User: Which surface of the target does this minibinder cover? The target is a site-specific integrase from Vibrio, possibly just one domain of it, and the binder has 63 residues.

Target sequence: MRATQSYKKSKDEWKYYLPRIAAQTGCRLNEIAQLRVCDVQLGNEPTLNINDDHEDKKLKNASSKRVLPITAPLLNLLNELVAGKGKNEHLFTLPYSKQNGYAGKPSKYFSGLLKSLGAKGVSFHSLRHYVVTELFNAGVKEELIGSLMGHSVGKLTTGKIYLSGFSYDNKFKALDMVSVGFF

Starting binder: MKKQLEEFRKIMSGFATEDEFNEFKRFFTSAVNKQKAAGVVLTDGDIMNIGRNTYAVQLLKTQ

Advisor: It covers a largely helical surface and the adjoining loops. Binder helix 3 lies along a hydrophobic patch that includes the target's Leu114, Leu117, Val122, Leu127 and Tyr130, while helix 2 reaches the target's Phe136 and Asn137. All structures and binding outcomes here are predicted, and none is measured.

User: Take the starting binder as the current lead. Its Glu20 forms a salt bridge with target Arg2. Suppose p.Glu20Gln were present. Would it be a poorer binder?

Advisor: No, it is predicted to be about as good, so the lead stays. The uncharged glutamine makes no lasting target contact, which suggests that the salt bridge contributes little.

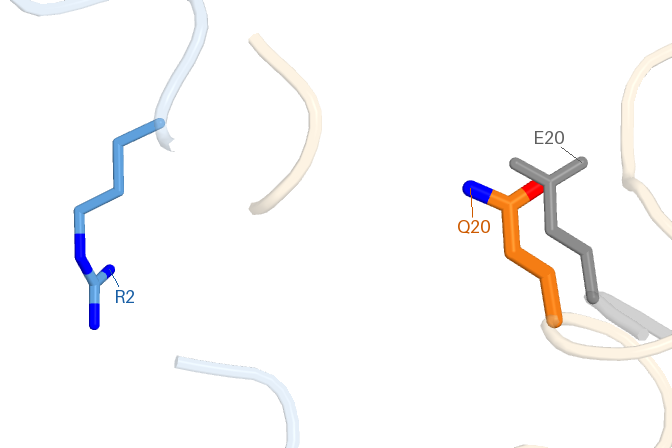
The change p.Glu20Gln beside target Arg2, with the old side chain in gray, the new one in orange and target residues in blue. Only one of the repeated predictions is pictured each time, with dashes for its possible hydrogen bonds; the text follows the consensus of the predictions, so the two can differ.

User: Binder Leu59 rests against target Leu114, Leu117 and Ala119. How does p.Leu59Phe compare with the current lead in affinity?

Advisor: It falls far short in the prediction and is dropped. The variant has no reliable placement on the target. Both residues are hydrophobic, so the likely problem is a rigid ring in a space that fits leucine.

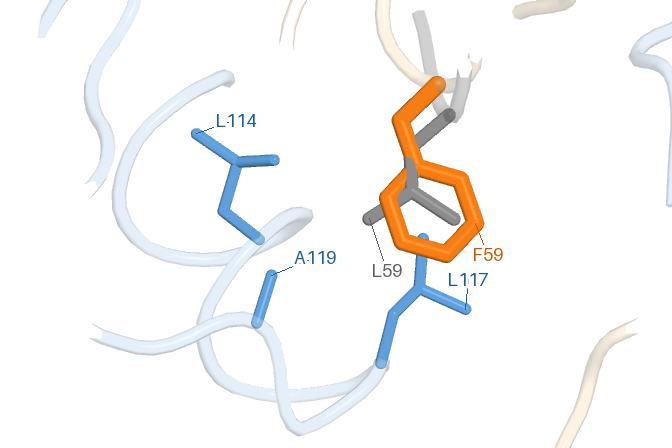
The change p.Leu59Phe with target Leu114, Leu117 and Ala119.

User: What is your best estimate for p.Glu20Met, which replaces the partner of target Arg2: does it strengthen, weaken or preserve binding?

Advisor: It preserves binding, by this estimate, and the lead is unchanged. Methionine finds no steady partner, so a hydrophobic side chain apparently has nothing to gain here.

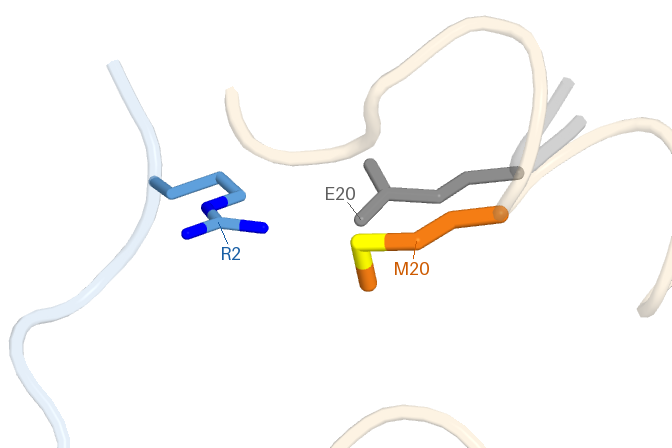
The change p.Glu20Met beside target Arg2.

User: Binder Glu23 only grazes target Phe182. Does p.Glu23Leu sacrifice binding strength?

Advisor: No, predicted strength is preserved, though the change is not kept. Leucine has no persistent target contact, while binder Phe27 picks up target Gly181. Position 23 seems peripheral.

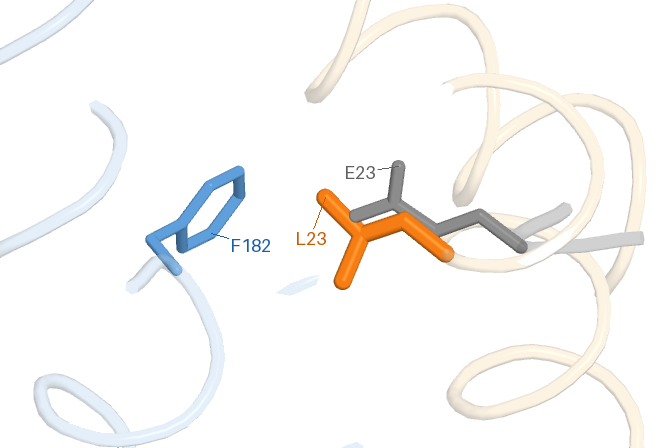
The change p.Glu23Leu near target Phe182.

User: Binder Gln35 and Val40 lie against target Phe136, and binder Thr62 against target Arg2. Does combining p.Gln35Phe, p.Val40Ile and p.Thr62Phe help or hurt?

Advisor: It hurts predicted binding, so none of them carries forward. The modelled complex is too uncertain to show new contacts. Two larger side chains may crowd target Phe136, but this step cannot separate the three changes.

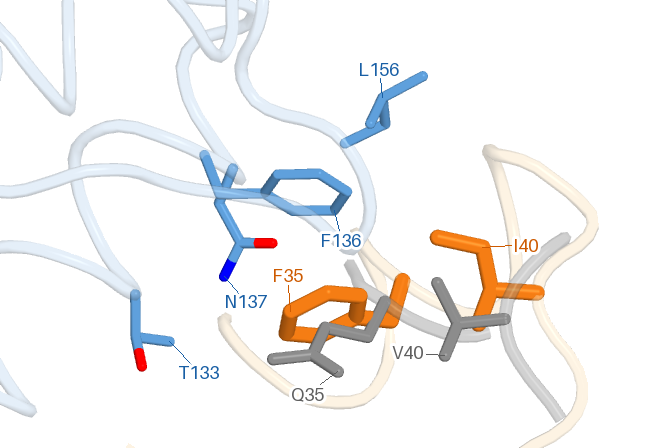
The changes p.Gln35Phe and p.Val40Ile with target Thr133, Phe136, Asn137 and Leu156.

User: Binder Val57 sits among target Leu127, Tyr130 and Phe182. Suppose p.Val57Glu were present. Would the binder be poorer?

Advisor: Yes, far poorer by prediction, and valine stays. No dependable binding arrangement emerges. Burying a carboxylate among these largely nonpolar side chains probably strips it of water without offering a compensating charge.

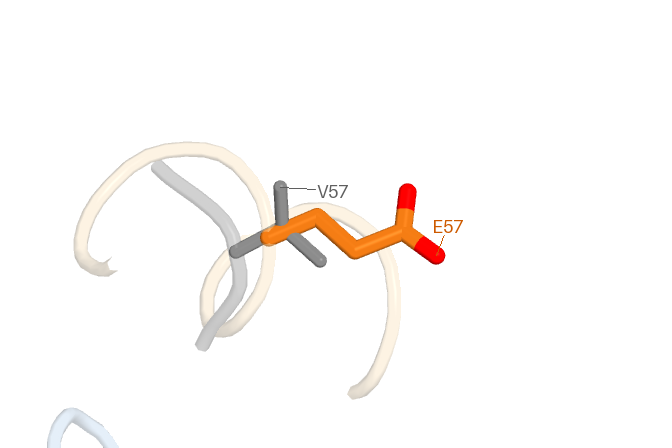
The change p.Val57Glu, with the old binder overlaid on the new pose and no target residue close enough to draw.

User: Binder Gly14, in helix 1, has no regular contact with the target. How does p.Gly14Asn compare with the current lead?

Advisor: It matches the lead closely in predicted affinity and does not replace it. Asparagine also stays clear of the target. Neighbouring binder Phe15 loses its contact with target Leu117, apparently at little cost.

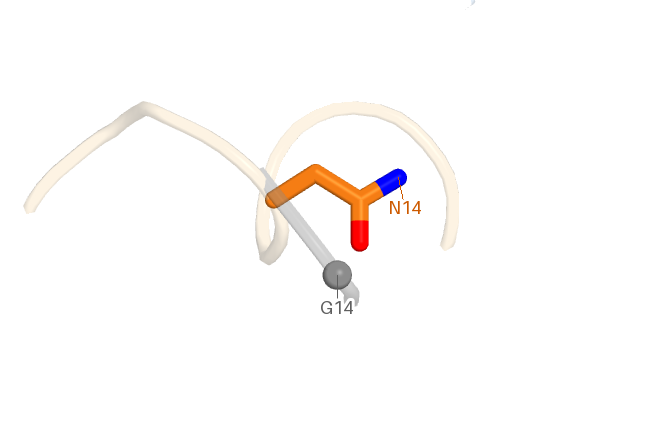
The change p.Gly14Asn, with no target residue near enough to show.

User: Would you estimate that p.Gln35Thr, at a position touching target Phe136, strengthens, weakens or preserves binding?

Advisor: It weakens binding, by this estimate, so glutamine remains. The new contacts cannot be read with confidence. Threonine is shorter and less suited to a helix, and since the variant containing Phe35 also ranks lower, a long, flexible polar side chain may fit best.

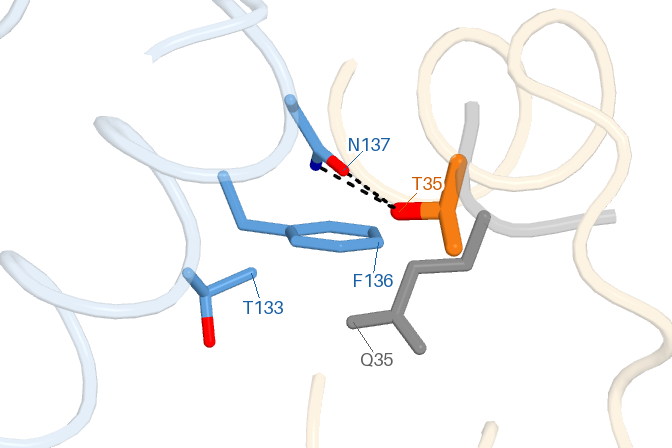
The change p.Gln35Thr with target Thr133, Phe136 and Asn137.

User: Binder Asp46 has no steady target partner, Ala56 touches target Val122, and Leu60 meets target Phe110, Leu114 and Leu127. Do p.Asp46Leu, p.Ala56Ser and p.Leu60Arg together sacrifice binding strength?

Advisor: Yes, a great deal of predicted strength is lost, and the set is discarded. The binder has no convincing position on the target. Putting arginine into a hydrophobic patch is one plausible cause, but either other change could contribute.

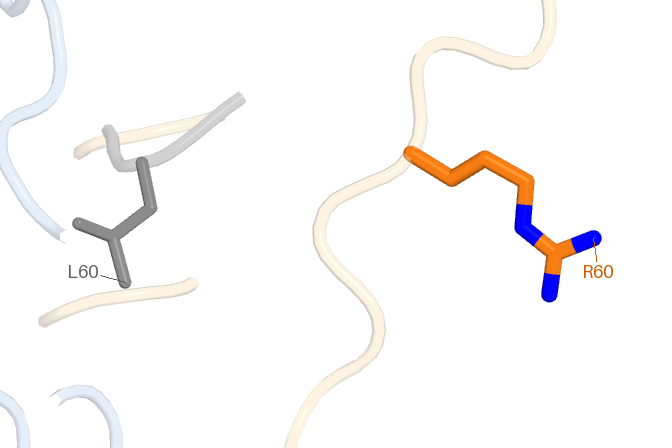
The change p.Leu60Arg, with the old binder superposed on the new pose and no target residue within drawing range.

User: Binder Arg52 touches target Val122, and Asn53 hydrogen-bonds to target Ser126. Binder Tyr55 touches target Ala119 and hydrogen-bonds to the backbone of target Leu117. Does combining p.Arg52Lys, p.Asn53Ala and p.Tyr55Phe help or hurt?

Advisor: It hurts badly in the prediction, and the lead holds. There is no trustworthy complex to inspect. The set removes hydrogen-bonding groups and shortens the basic side chain at 52, but no single change can take the blame.

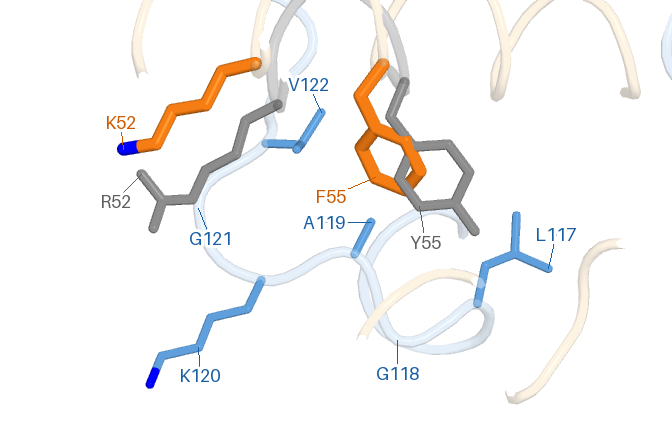
The changes p.Tyr55Phe and p.Arg52Lys beside the target stretch from Leu117 to Val122.

User: Binder Ile11 brushes target Gly118, Tyr55 engages target Leu117 and Ala119, and Lys61 lies on target Phe182 and Phe183. Suppose p.Ile11His, p.Tyr55Gly and p.Lys61Gly were present. Would binding be poorer?

Advisor: Yes, it is predicted to be much poorer, and none is retained. The binder's placement becomes uncertain. The glycines remove packing surface and may loosen helix 3, while histidine could disturb the binder's own packing; these effects are not isolated.

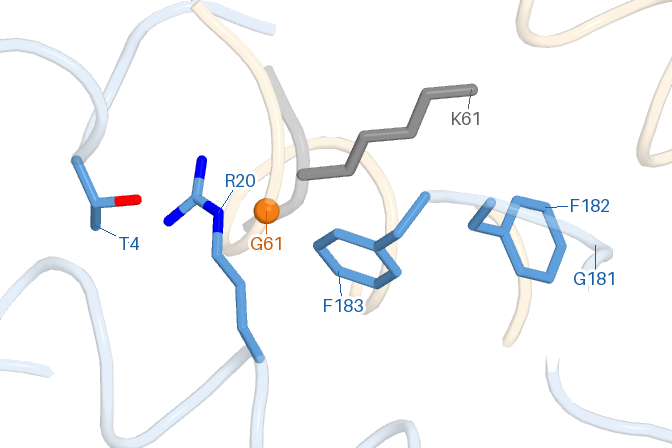
The change p.Lys61Gly with target Thr4, Arg20, Gly181, Phe182 and Phe183.

User: Binder Asp46, in helix 3, makes no sustained target contact. How does p.Asp46Val alone compare with the current lead?

Advisor: It falls far short in predicted affinity, so aspartate stays. No reliable complex emerges, and target contacts do not explain the loss. Aspartate may support the binder's own fold, which would also fit the result for the set containing p.Asp46Leu.

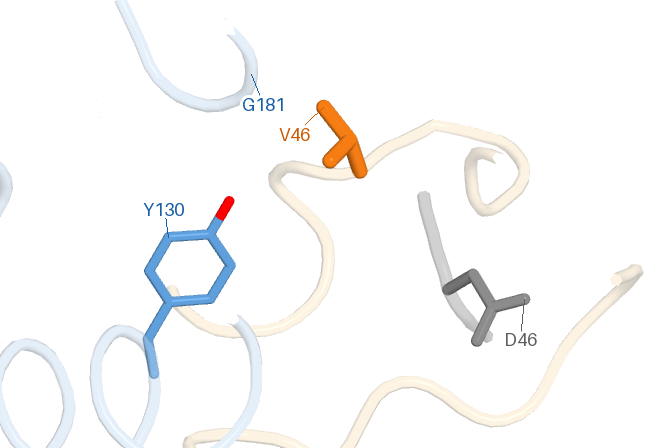
The change p.Asp46Val with target Tyr130 and Gly181, the old binder overlaid on the new pose.

User: By your estimate, does p.Glu20Thr, at the salt bridge to target Arg2, strengthen, weaken or preserve binding?

Advisor: It preserves predicted binding, leaving the starting binder in the lead. Threonine, like glutamine and methionine, keeps no hold on the target. The bridge seems dispensable, perhaps because water competes well for both charges.

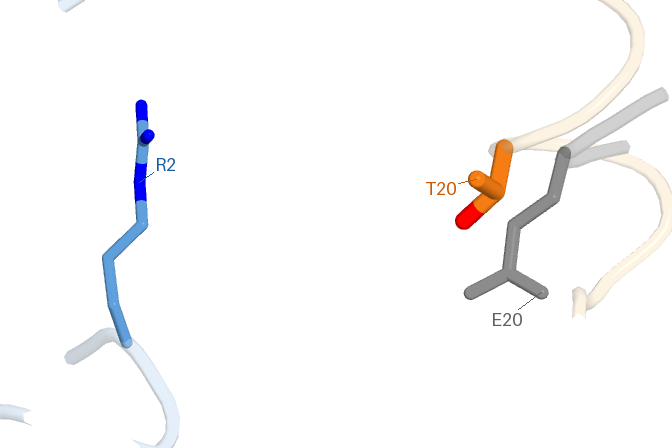
The change p.Glu20Thr beside target Arg2.

User: Binder Asn53 hydrogen-bonds to target Ser126. Does p.Asn53Gly sacrifice binding strength?

Advisor: No, predicted strength improves greatly, and this becomes the current lead. Glycine only skims target Ser126 and Tyr130. However, binder Ile11 gains target Lys120, Ile50 gains target Thr133, and Arg52 hydrogen-bonds to the backbone of target Gly121. Binder Ala56, Val57 and Leu60 lose contact with target Val122, Leu127 and Phe110, respectively. Glycine usually destabilizes a helix, but removing the side chain may let this one settle into a better fit.

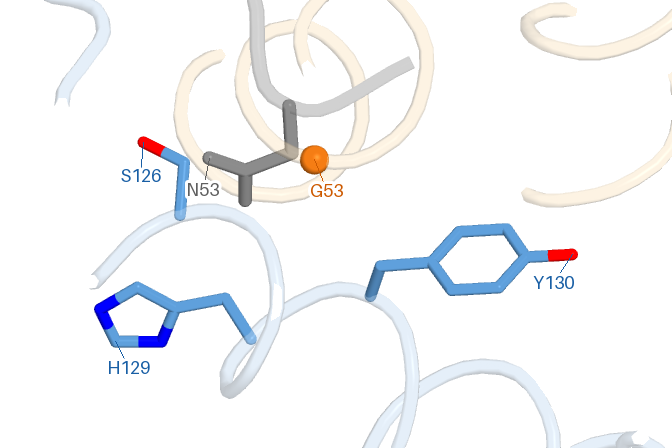
The change p.Asn53Gly with target Ser126, His129 and Tyr130.

User: In this lead, binder Ala56 rests on target Ser126 and Leu127. Does p.Ala56Met help or hurt?

Advisor: It helps predicted binding and joins Gly53 in the lead. Methionine reaches target Leu114, Val122 and Leu127, probably filling hydrophobic space that alanine leaves empty. Binder Gln35 gains a hydrogen bond to target Asn137, Tyr55 meets target Val122, and Leu60 makes a backbone hydrogen bond with target Arg20. Binder Ile11 and Phe15 give up contacts with target Lys120, Leu117 and Gly118.

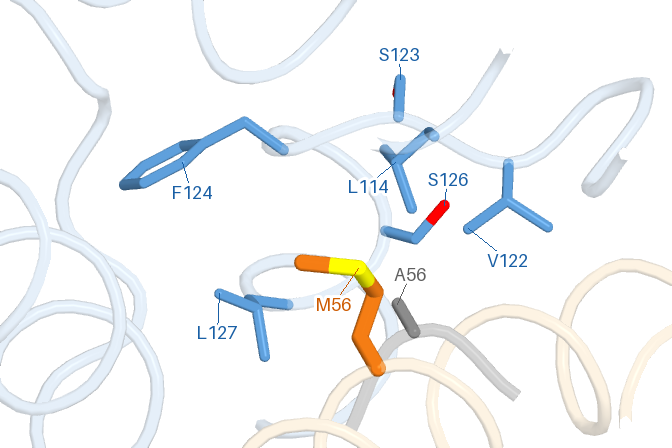
The change p.Ala56Met among target Leu114, Val122, Ser123, Phe124, Ser126 and Leu127.

User: Suppose p.Met56Phe were present, replacing that methionine against target Leu114, Val122 and Leu127. Would the binder become poorer?

Advisor: No, it is predicted to be better, and it takes the lead. Phenylalanine keeps those partners and adds target Pro19 and Ser123, suggesting that the ring fills the pocket more completely. Binder Ile11, Ala38 and Val57 also gain contact with target Gly118, Phe136 and Val180, respectively.

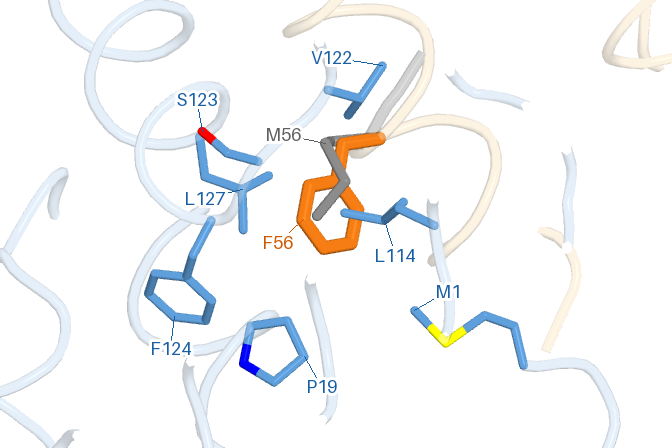
The change p.Met56Phe among target residues including Pro19, Leu114, Val122, Ser123 and Leu127.

User: Binder Tyr55 now lies against target Ala119 and Val122. How does p.Tyr55Leu compare with the current lead?

Advisor: It matches it closely in computed affinity, so tyrosine stays. Leucine makes only glancing contact with target Ala119, and binder Arg52 loses its hydrogen bond to target Gly121. Binder Phe15 regains target Leu117, which may offset those losses.

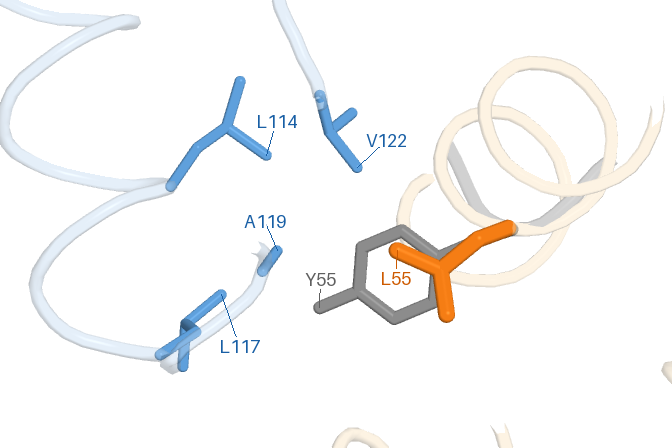
The change p.Tyr55Leu with target Leu114, Leu117, Ala119 and Val122.

User: Binder Thr54 lightly touches target Tyr130, Tyr55 lies on target Ala119 and Val122, and Thr62 grazes target Arg2. Would you estimate that p.Thr54Phe, p.Tyr55Phe and p.Thr62Ile together strengthen, weaken or preserve binding?

Advisor: They strengthen it, by this estimate, and all three are kept. Binder Phe54 lies against target Tyr130 and Glu134, Phe55 keeps the tyrosine's partners, and Ile62 still only grazes target Arg2. Binder Phe15 and Ile50 gain target Leu117 and Thr133, respectively, while Val57 loses target Val180. The added packing at 54 is a plausible cause, but no variant isolates it.

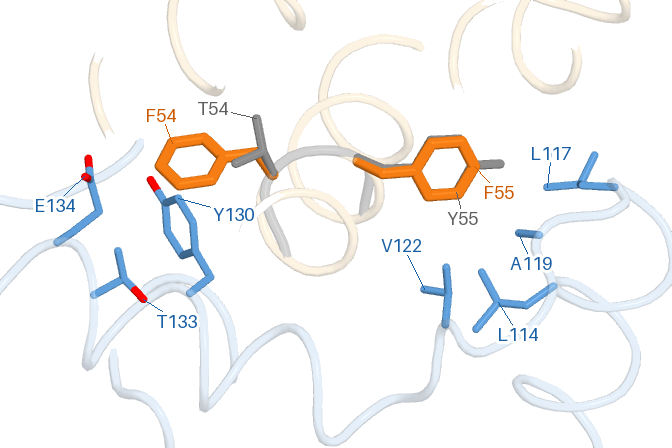
The changes p.Tyr55Phe and p.Thr54Phe with target residues including Ala119, Val122, Tyr130 and Glu134.

User: Which design is best overall, and what does this target want from a binder?

Advisor: The best carries p.Asn53Gly, p.Thr54Phe, p.Tyr55Phe, p.Ala56Phe and p.Thr62Ile. It is predicted to bind far better than the start, with a confidently modelled interface.

Its sequence: MKKQLEEFRKIMSGFATEDEFNEFKRFFTSAVNKQKAAGVVLTDGDIMNIGRGFFFVQLLKIQ

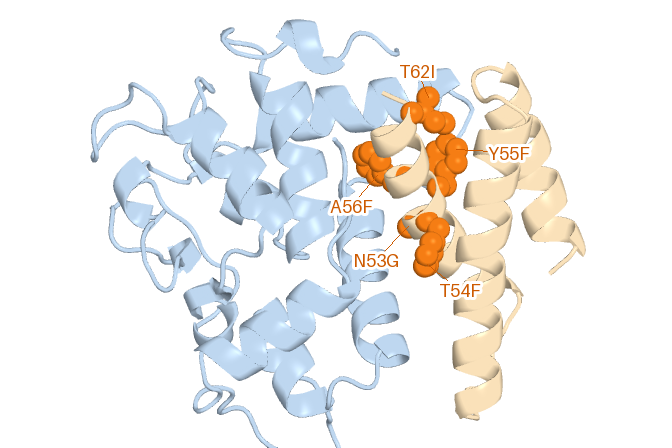
The whole final complex, with the target in pale blue, the binder in pale orange and side chains that differ from the start as orange spheres.

The predictions favor a closely fitted, hydrophobic face on binder helix 3. The clearest preferences are glycine at 53, opposite target Ser126, and a large hydrophobic residue at 56, where phenylalanine reaches target Pro19, Leu114, Val122 and Leu127. Phenylalanines at 54 and 55 are supported only as part of a set, and 55 also accepts leucine. Binder Val57 and Leu59 are worth keeping, as probably is Leu60. On helix 2, Gln35 suits target Phe136 and Asn137, while the changes tried at binder positions 14, 20 and 23 matter little.

The predictions disfavor a negative charge at binder position 57, phenylalanine at 59, threonine at 35 and valine at 46, even though Asp46 has no steady target contact. Arginine at 60 and glycines at 55 and 61 are suspect, although they appear only in combinations. Hydrophobic bulk is favored where this target seems to leave room for it, most clearly at binder position 56.